Q: What is the target?

A: A PadR family transcriptional regulator, or possibly one domain of it. The site is a helical surface where hydrophobic and aromatic side chains lie among charged ones.

Q: The target sequence is MKQARAIIASPQKITSRRGKTFKNDELLILILYLVRINPTHGYEIIKSIENYSMGVYSPSSGVIYPNLTHLEELGYAKTQVAEGARKKFLITATGIDYLDENEQAVERVLVKLKALVLEKHPVKNLEIHYAIENLKISVRSKMRNENITREETDKIAQAIHEATVKINTI

The starting design, an 86-residue minibinder, is MNVSEPKTVRIRFGDDTFRFDFDGGRVTLRAVLNGRRSSAVIEPDDVNLSEAEFAELVLQLLESIGVPEFMLDFLIRRVIREFKAQ

In silico complex, binder last:
């Protein structure tokens, strides 16, 4: 099951001025992959990259939006006017085929993203960090459902509480 | 997708490795993630799963060992492809 995109408060921005963390074609692939995971707005892609890199890589809007436009020109992504006239980017069938045909390039980009995190953070804390981030993403995904019931929100809260109680007994 | 028949799916992702063993409806994940060995097991209620149900099963296994969210979609798609190829 695919979970919704994280809109997560990021750690302190490392800097987008460090030069070419990703080559032009790598960044294009990364952005397209993130659009496939969750149709979303451009600013959410920036936040997702910041979150997934634990703040080590924080691309500017001046980097991200031209790549989104380029993906649209190539026919790999398209825009849809969503609520409030904000644009939402969705992957096209051609974009999906591109990622499937270039699976090795996608893997290299994702490995590079993971490597950025490992360079800056001790491995012993990484498992806990990713577990917490996955929890946040899952909660946000459920809360975006406008039809979520009180029963469902109560179950989410109880699950988190139970985890806290278990951790406190370690 | 029938998880009762013996199958093994092996996935590499950079230096990480993931081995899914399917046998008798029991699915075992053994992984080396960031240099650390982990394992997880799940037994679904039914052994004949839709692709969506199979993806959810794989998702649960990967999440249980702490696989980063951004890797999940990629790994799940690769597991599905490799499972179907056998």
């Amino acid at each position: 099951m695919k979970q919704a995109r994280a809109i997560i408060a990021s750690p302190q921005k490392i800097t987008s001025r460090r030069g070419k963390t990703f080559k032009n074609d790598e960044l294009l692939i990364l952005i397209l992959y993130l659009v496939r995971i969750n149709p979303t707005h451009g600013y959410e892609i920036i936040k997702s990259i910041e979150n997934y890199s634990m703040g080590v890589y924080s691309p500017s809007s001046g980097v991200i939006y031209p790549n989104l436009t380029h993906l649209e020109e190539l026919g790999y992504a398209k825009t849809q006017v969503a609520e409030g006239a904000r644009k939402k980017f969705l992957i096209t069938a051609t974009g999906i085929d591109y990622l499937d045909e270039n699976e090795q390039a996608v893997e290299r980009v994702l490995v590079k993203l993971k490597a950025l995190v490992l360079e800056k953070h001790p491995v012993k804390n990484l498992e806990i960090h990713y577990a917490i981030e996955n929890l946040k993403i899952s909660v946000r995904s459920k809360m975006r459902n406008e039809n979520i019931t009180r029963e469902e929100t109560d179950k989410i809260a109880q699950a988190i509480h139970e985890a806290t109680v278990k951790i406190n007994t370690i | 997708m029938n998880v009762s028949e013996p199958k093994t799916v092996r996935i590499r992702f950079g230096d990480d490795t993931f081995r899914f063993d399917f046998d008798g409806g029991r699915v075992t994940l053994r992984a080396v993630l960031n240099g650390r060995r982990s394992s997880a097991v799940i037994e679904p209620d039914d052994v004949n799963l839709s692709e969506a149900e199979f993806a959810e099963l794989v998702l649960q296994l990967l999440e249980s060992i702490g696989v980063p969210e951004f890797m999940l979609d990629f790994l799940i798609r690769r597991v599905i492809r490799e499972f179907k190829a056998q």

How far can I trust what follows?

A: Every structure and effect on binding is a computed prediction, plausible but unmeasured. Each mutant of the binder is compared with the baseline, the best design so far, which begins as the starting design.

Q: Can you tell me whether L72F damages the interface?

A: No, binding likely holds. Neither leucine nor phenylalanine keeps a lasting contact with the target from this spot in the binder's second helix, although the binder sits a little differently. The baseline stays.

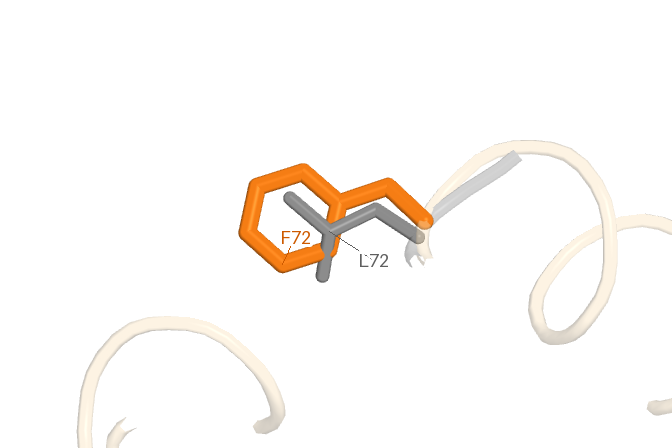
L72F, with the old binder overlaid on the new pose, the old side chain gray and the new one orange; target residues, blue in these close-ups, are too distant to appear. These views use one predicted model apiece and draw its polar contacts as dashes; the text follows the consensus of the predictions, so the two can differ.

Q: Does F13H hurt binding?

A: Yes, it is predicted to hurt badly. F13, in the binder's first strand, rests against the target's E107, L110 and V111. Histidine reaches the same residues, but the binder moves. Presumably the smaller, more polar ring is a poor partner for leucine and valine.

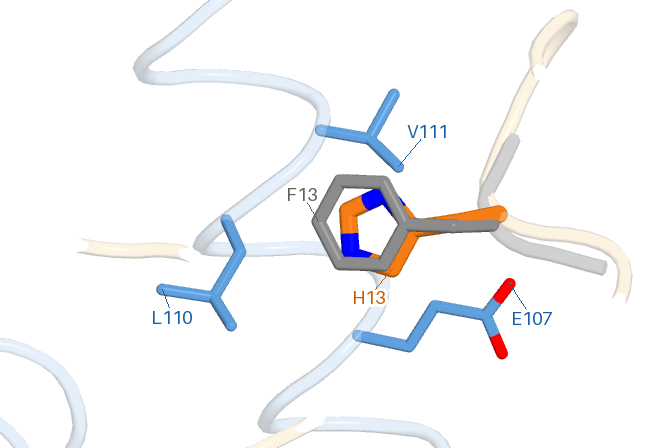
F13H beside the target's E107, L110 and V111.

Q: Does R36H+F70Y+F74N+R81E give better affinity than the baseline has?

A: No, far poorer predicted affinity, and the mutant cannot be placed reliably on the target. In the baseline, binder R36 and R81 form salt bridges with target E127 and E103, while binder F70 and F74 cover a patch around target L110. Losing those charges and making both hydrophobic positions more polar could each be costly, but the effects cannot be separated.

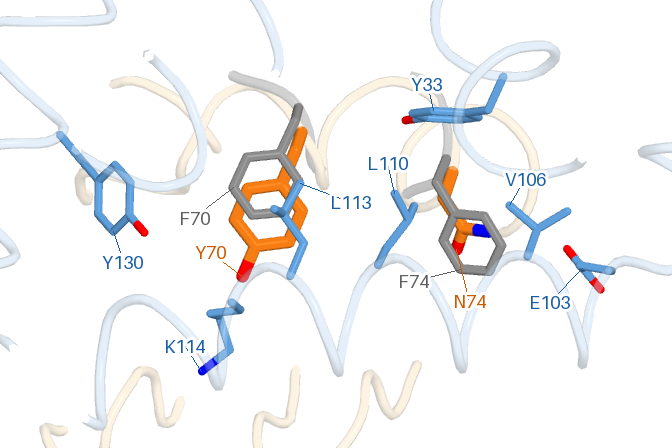
F70Y and F74N overlaid on the earlier pose, near the target's Y33, V106, L110 and Y130.

Q: Does P68Y+E69T+F70I+D73K weaken the interaction?

A: Yes, the modelled interaction is much weaker. At the approach to the second helix, the new tyrosine hydrogen-bonds to the backbone of target Y52, but threonine loses the glutamate's hydrogen bonds to target Y52 and N134. Isoleucine trades target L113, K114 and Y130 for closer packing with Y33 and L34. Lysine replaces a salt bridge to target R36 with a like charge. No single mutation can be blamed.

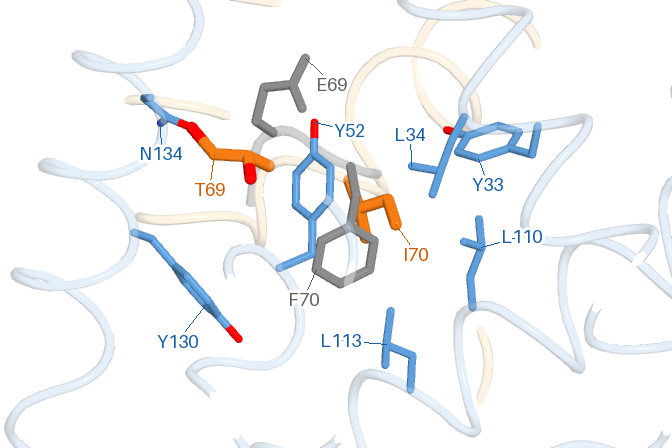
F70I and E69T among the target's Y33, L34, Y52, L110 and N134.

Q: Would F74L damage the interface?

A: No, binding likely holds. F74, in the second helix, lies against target Y33, E103, V106, E107 and L110. Leucine keeps only the glutamates and also loses a backbone hydrogen bond to Y33. The contacts do not explain why this costs so little. The baseline keeps F74.

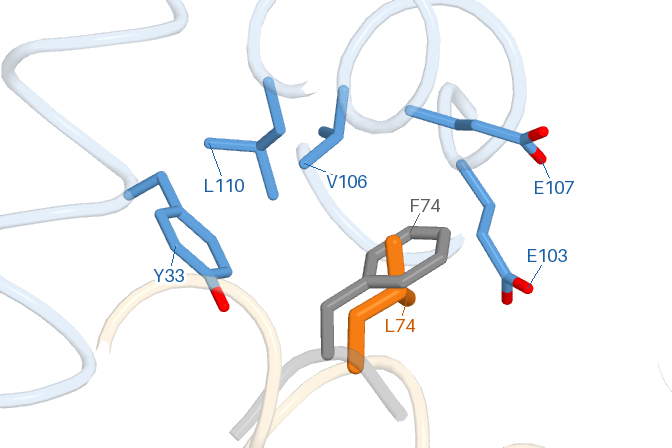
F74L with the target's Y33, E103, V106, E107 and L110.

Q: Does D73Q hurt binding?

A: No, predicted binding is essentially unchanged. The aspartate pairs with target R36 and touches I37, whereas glutamine only grazes target Y33. That salt bridge seems dispensable, perhaps because water competes for both charges. The mutation is not carried forward.

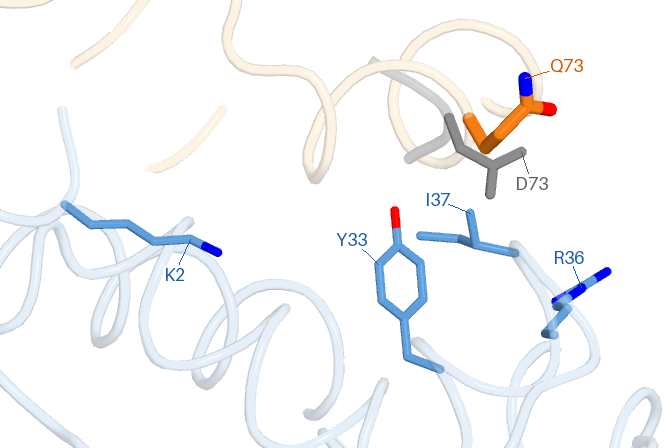
D73Q near the target's Y33, R36 and I37.

Q: Does G14F+E56Y+L59F+M71L improve affinity over the baseline?

A: No, predicted affinity is about equal. The binder's loop residue 14 exchanges a backbone hydrogen bond to target E107 for ring contacts with V111, K114, A115 and L118. Binder L71 reaches target L110, while positions 56 and 59 in the first helix stay out of the interface. The binder resettles, and its F13 and F70 lose some packing, so gains and losses may cancel. None of these mutations is kept.

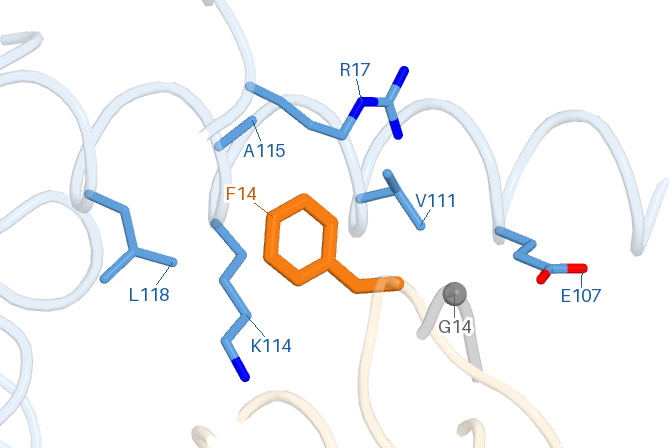
G14F with the target's E107, V111, K114, A115 and L118.

Q: Does E56Q weaken the interaction?

A: No, the modelled interaction is essentially unaffected. The binder shifts, but neither side chain engages the target consistently, so the charge probably matters little. The baseline stands.

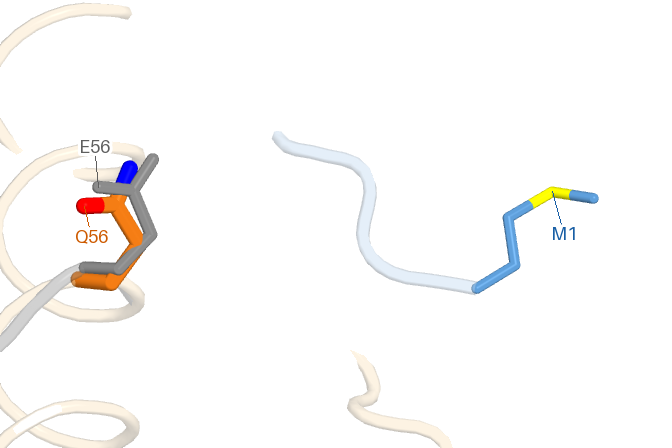
E56Q with the target's M1.

Q: Can you tell me whether F13L+R36K+L59F+V67N damages the interface?

A: Yes, binding likely suffers. Leucine at 13 touches target E107 but no longer L110 or V111, and loop position 67 loses its backbone hydrogen bond to target N134. Lysine preserves the salt bridge to target E127, and position 59 remains uninvolved. The lost packing fits the idea from F13H that this spot prefers a large nonpolar ring, though F13L is not isolated here.

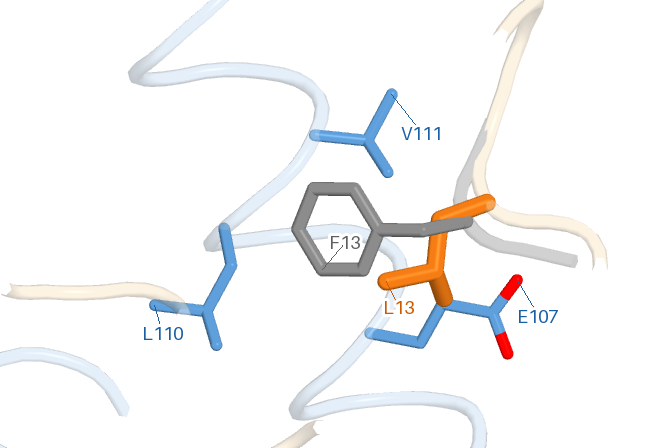
F13L beside the target's E107, L110 and V111.

Q: Does F70I on its own hurt binding?

A: No, it is predicted to help, and this mutant becomes the baseline. Isoleucine keeps the backbone hydrogen bond to target Y33 and the packing with Y52 and L110, giving up L113, K114 and Y130 while reaching L34. Elsewhere, binder N34, R36 and P68 gain packing against target V123, E127 and Y52, respectively, though binder G14 and E69 lose contacts. The smaller, branched side chain may let its neighbours settle better. It also seems unlikely to have caused the earlier combination's decline by itself.

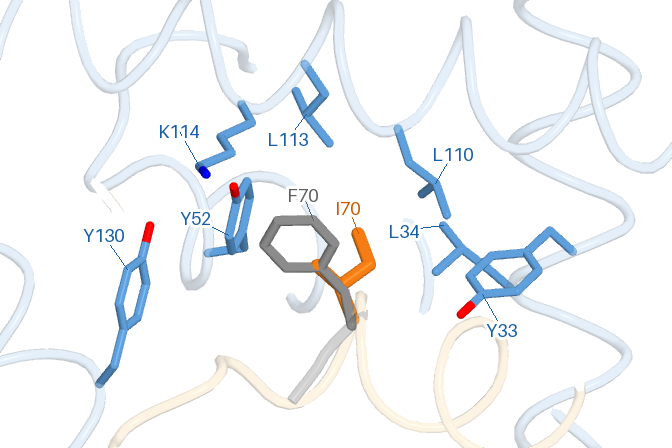
F70I among the target's Y33, L34, Y52, L110, L113, K114 and Y130.

Q: Does E63I+G66S+I70F+L72F give better affinity than this baseline has?

A: Yes, better predicted affinity, and it becomes the baseline. In the first helix, a glutamate that hardly met the target gives way to an isoleucine lying against target N134, I137 and S138. In the following loop, binder S66 hydrogen-bonds to the backbone of target E127, and binder I65 gains a backbone hydrogen bond to target N134. The restored F70 regains target L113 and K114, while F72 only skims the surface. The wider interface plausibly explains the gain, but the credit belongs to the combination.

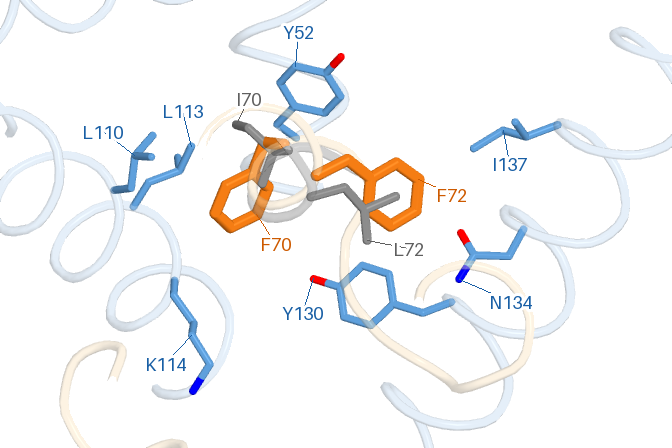
I70F and L72F with the target's Y52, L110, L113, K114, N134 and I137.

Q: Does F72N weaken the interaction?

A: Yes, it is expected to weaken it. Neither side chain makes much contact, yet binder I63 loses target I137 and S138, and binder I65 loses its hydrogen bond to target N134. A bulky hydrophobic residue at 72 may hold that stretch of the binder in place, a job that leucine may also do, given the neutral L72F. F72 stays.

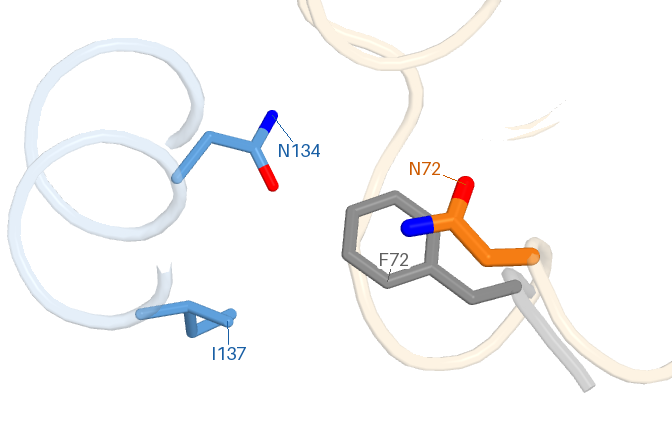
F72N near the target's N134 and I137.

Q: Would V67I damage the interface?

A: No, binding likely holds. This loop residue binds target N134 through its backbone, which isoleucine does too, and the extra carbon finds no new partner. The baseline keeps valine.

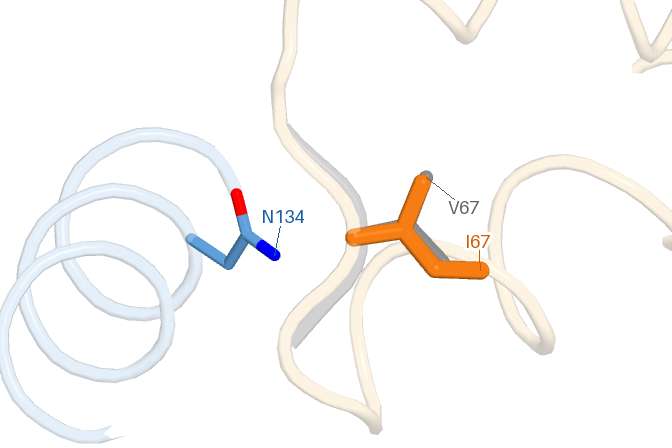
V67I beside the target's N134.

Q: Does F70I hurt binding in the present baseline?

A: No, predicted binding is essentially unchanged, so F70 stays. Isoleucine again trades target L113 and K114 for L34, keeping Y33, Y52 and L110. Its earlier advantage apparently depends on context. This also suggests that the gain from E63I+G66S+I70F+L72F comes from the mutations other than I70F.

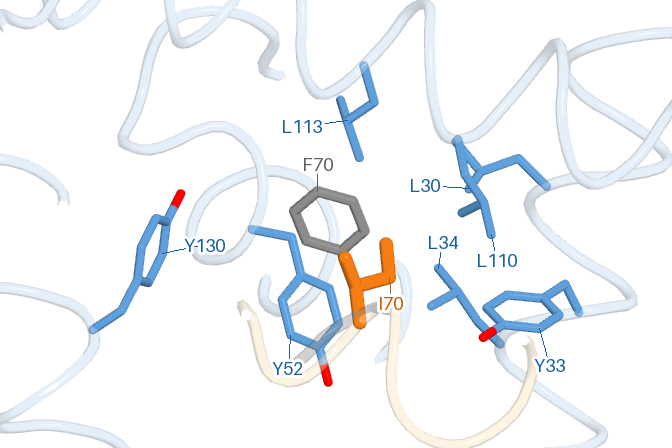
F70I among the target's Y33, L34, Y52, L110 and L113.

Q: Does V67S+P68M+E69L+R77E improve affinity over the baseline?

A: No, predicted affinity is far poorer. Locally, little looks amiss: serine keeps the backbone hydrogen bond to target N134, methionine adds target K114, leucine adds target E133 and N134, and glutamate removes a like charge near target R36, though it scarcely reaches that residue. However, binder I63 and I65 lose the same contacts as with F72N. Replacing the rigid proline and its neighbours may reshape the loop, but no one mutation is isolated.

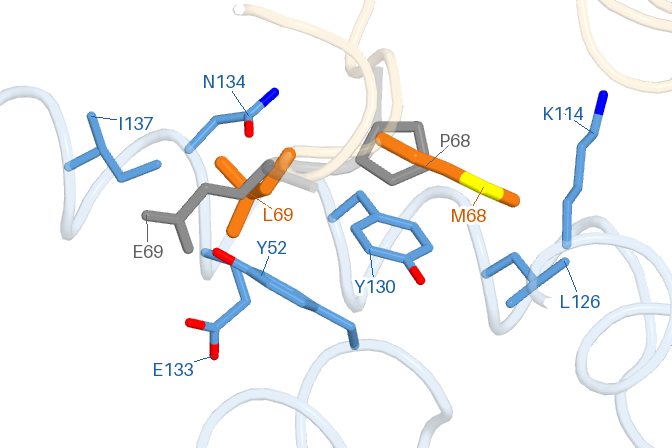
E69L and P68M with the target's Y52, K114, Y130, E133, N134 and I137.

Q: Which design is best overall?

A: The starting design with E63I+G66S+L72F, with position 70 back at phenylalanine. It is predicted to bind far better than the start, with a confidently modelled interface. Its sequence is MNVSEPKTVRIRFGDDTFRFDFDGGRVTLRAVLNGRRSSAVIEPDDVNLSEAEFAELVLQLLISISVPEFMFDFLIRRVIREFKAQ

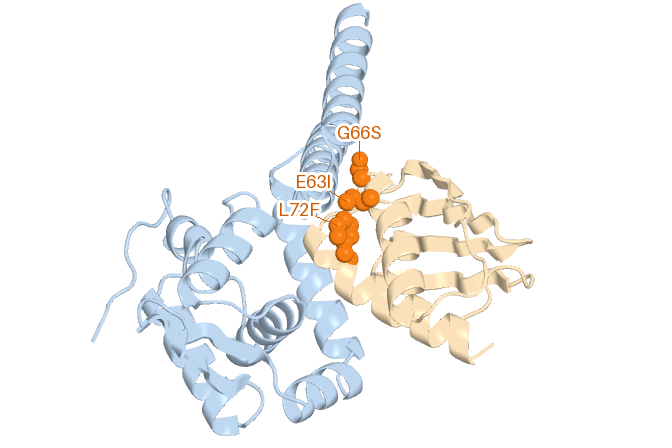
The final complex, with the target pale blue, the binder pale orange and the side chains that differ from the start as orange spheres.

Q: What does this target want from a binder?

A: The predictions favor hydrophobic cover around the target's L110: phenylalanine at binder position 13, phenylalanine or isoleucine at 70, and phenylalanine or leucine at 74. They also favor extending toward target E127, N134 and I137 with binder I63 and S66, apparently supported by a bulky hydrophobic residue at 72. Valine or isoleucine serves at 67, where the backbone makes the contact.

Around this, binder D16 pairs with target K114, binder R36 with target E127, and binder R78 and R81 with target E103, though these salt bridges are not tested individually. Binder position 73 tolerates glutamine, and 56 seems to matter little.

The predictions argue against histidine at binder position 13, a small polar residue at 72, and combinations that replace P68 and E69 or that strip charges while making 70 and 74 more polar. They give little reward for new contacts that come at the expense of existing ones.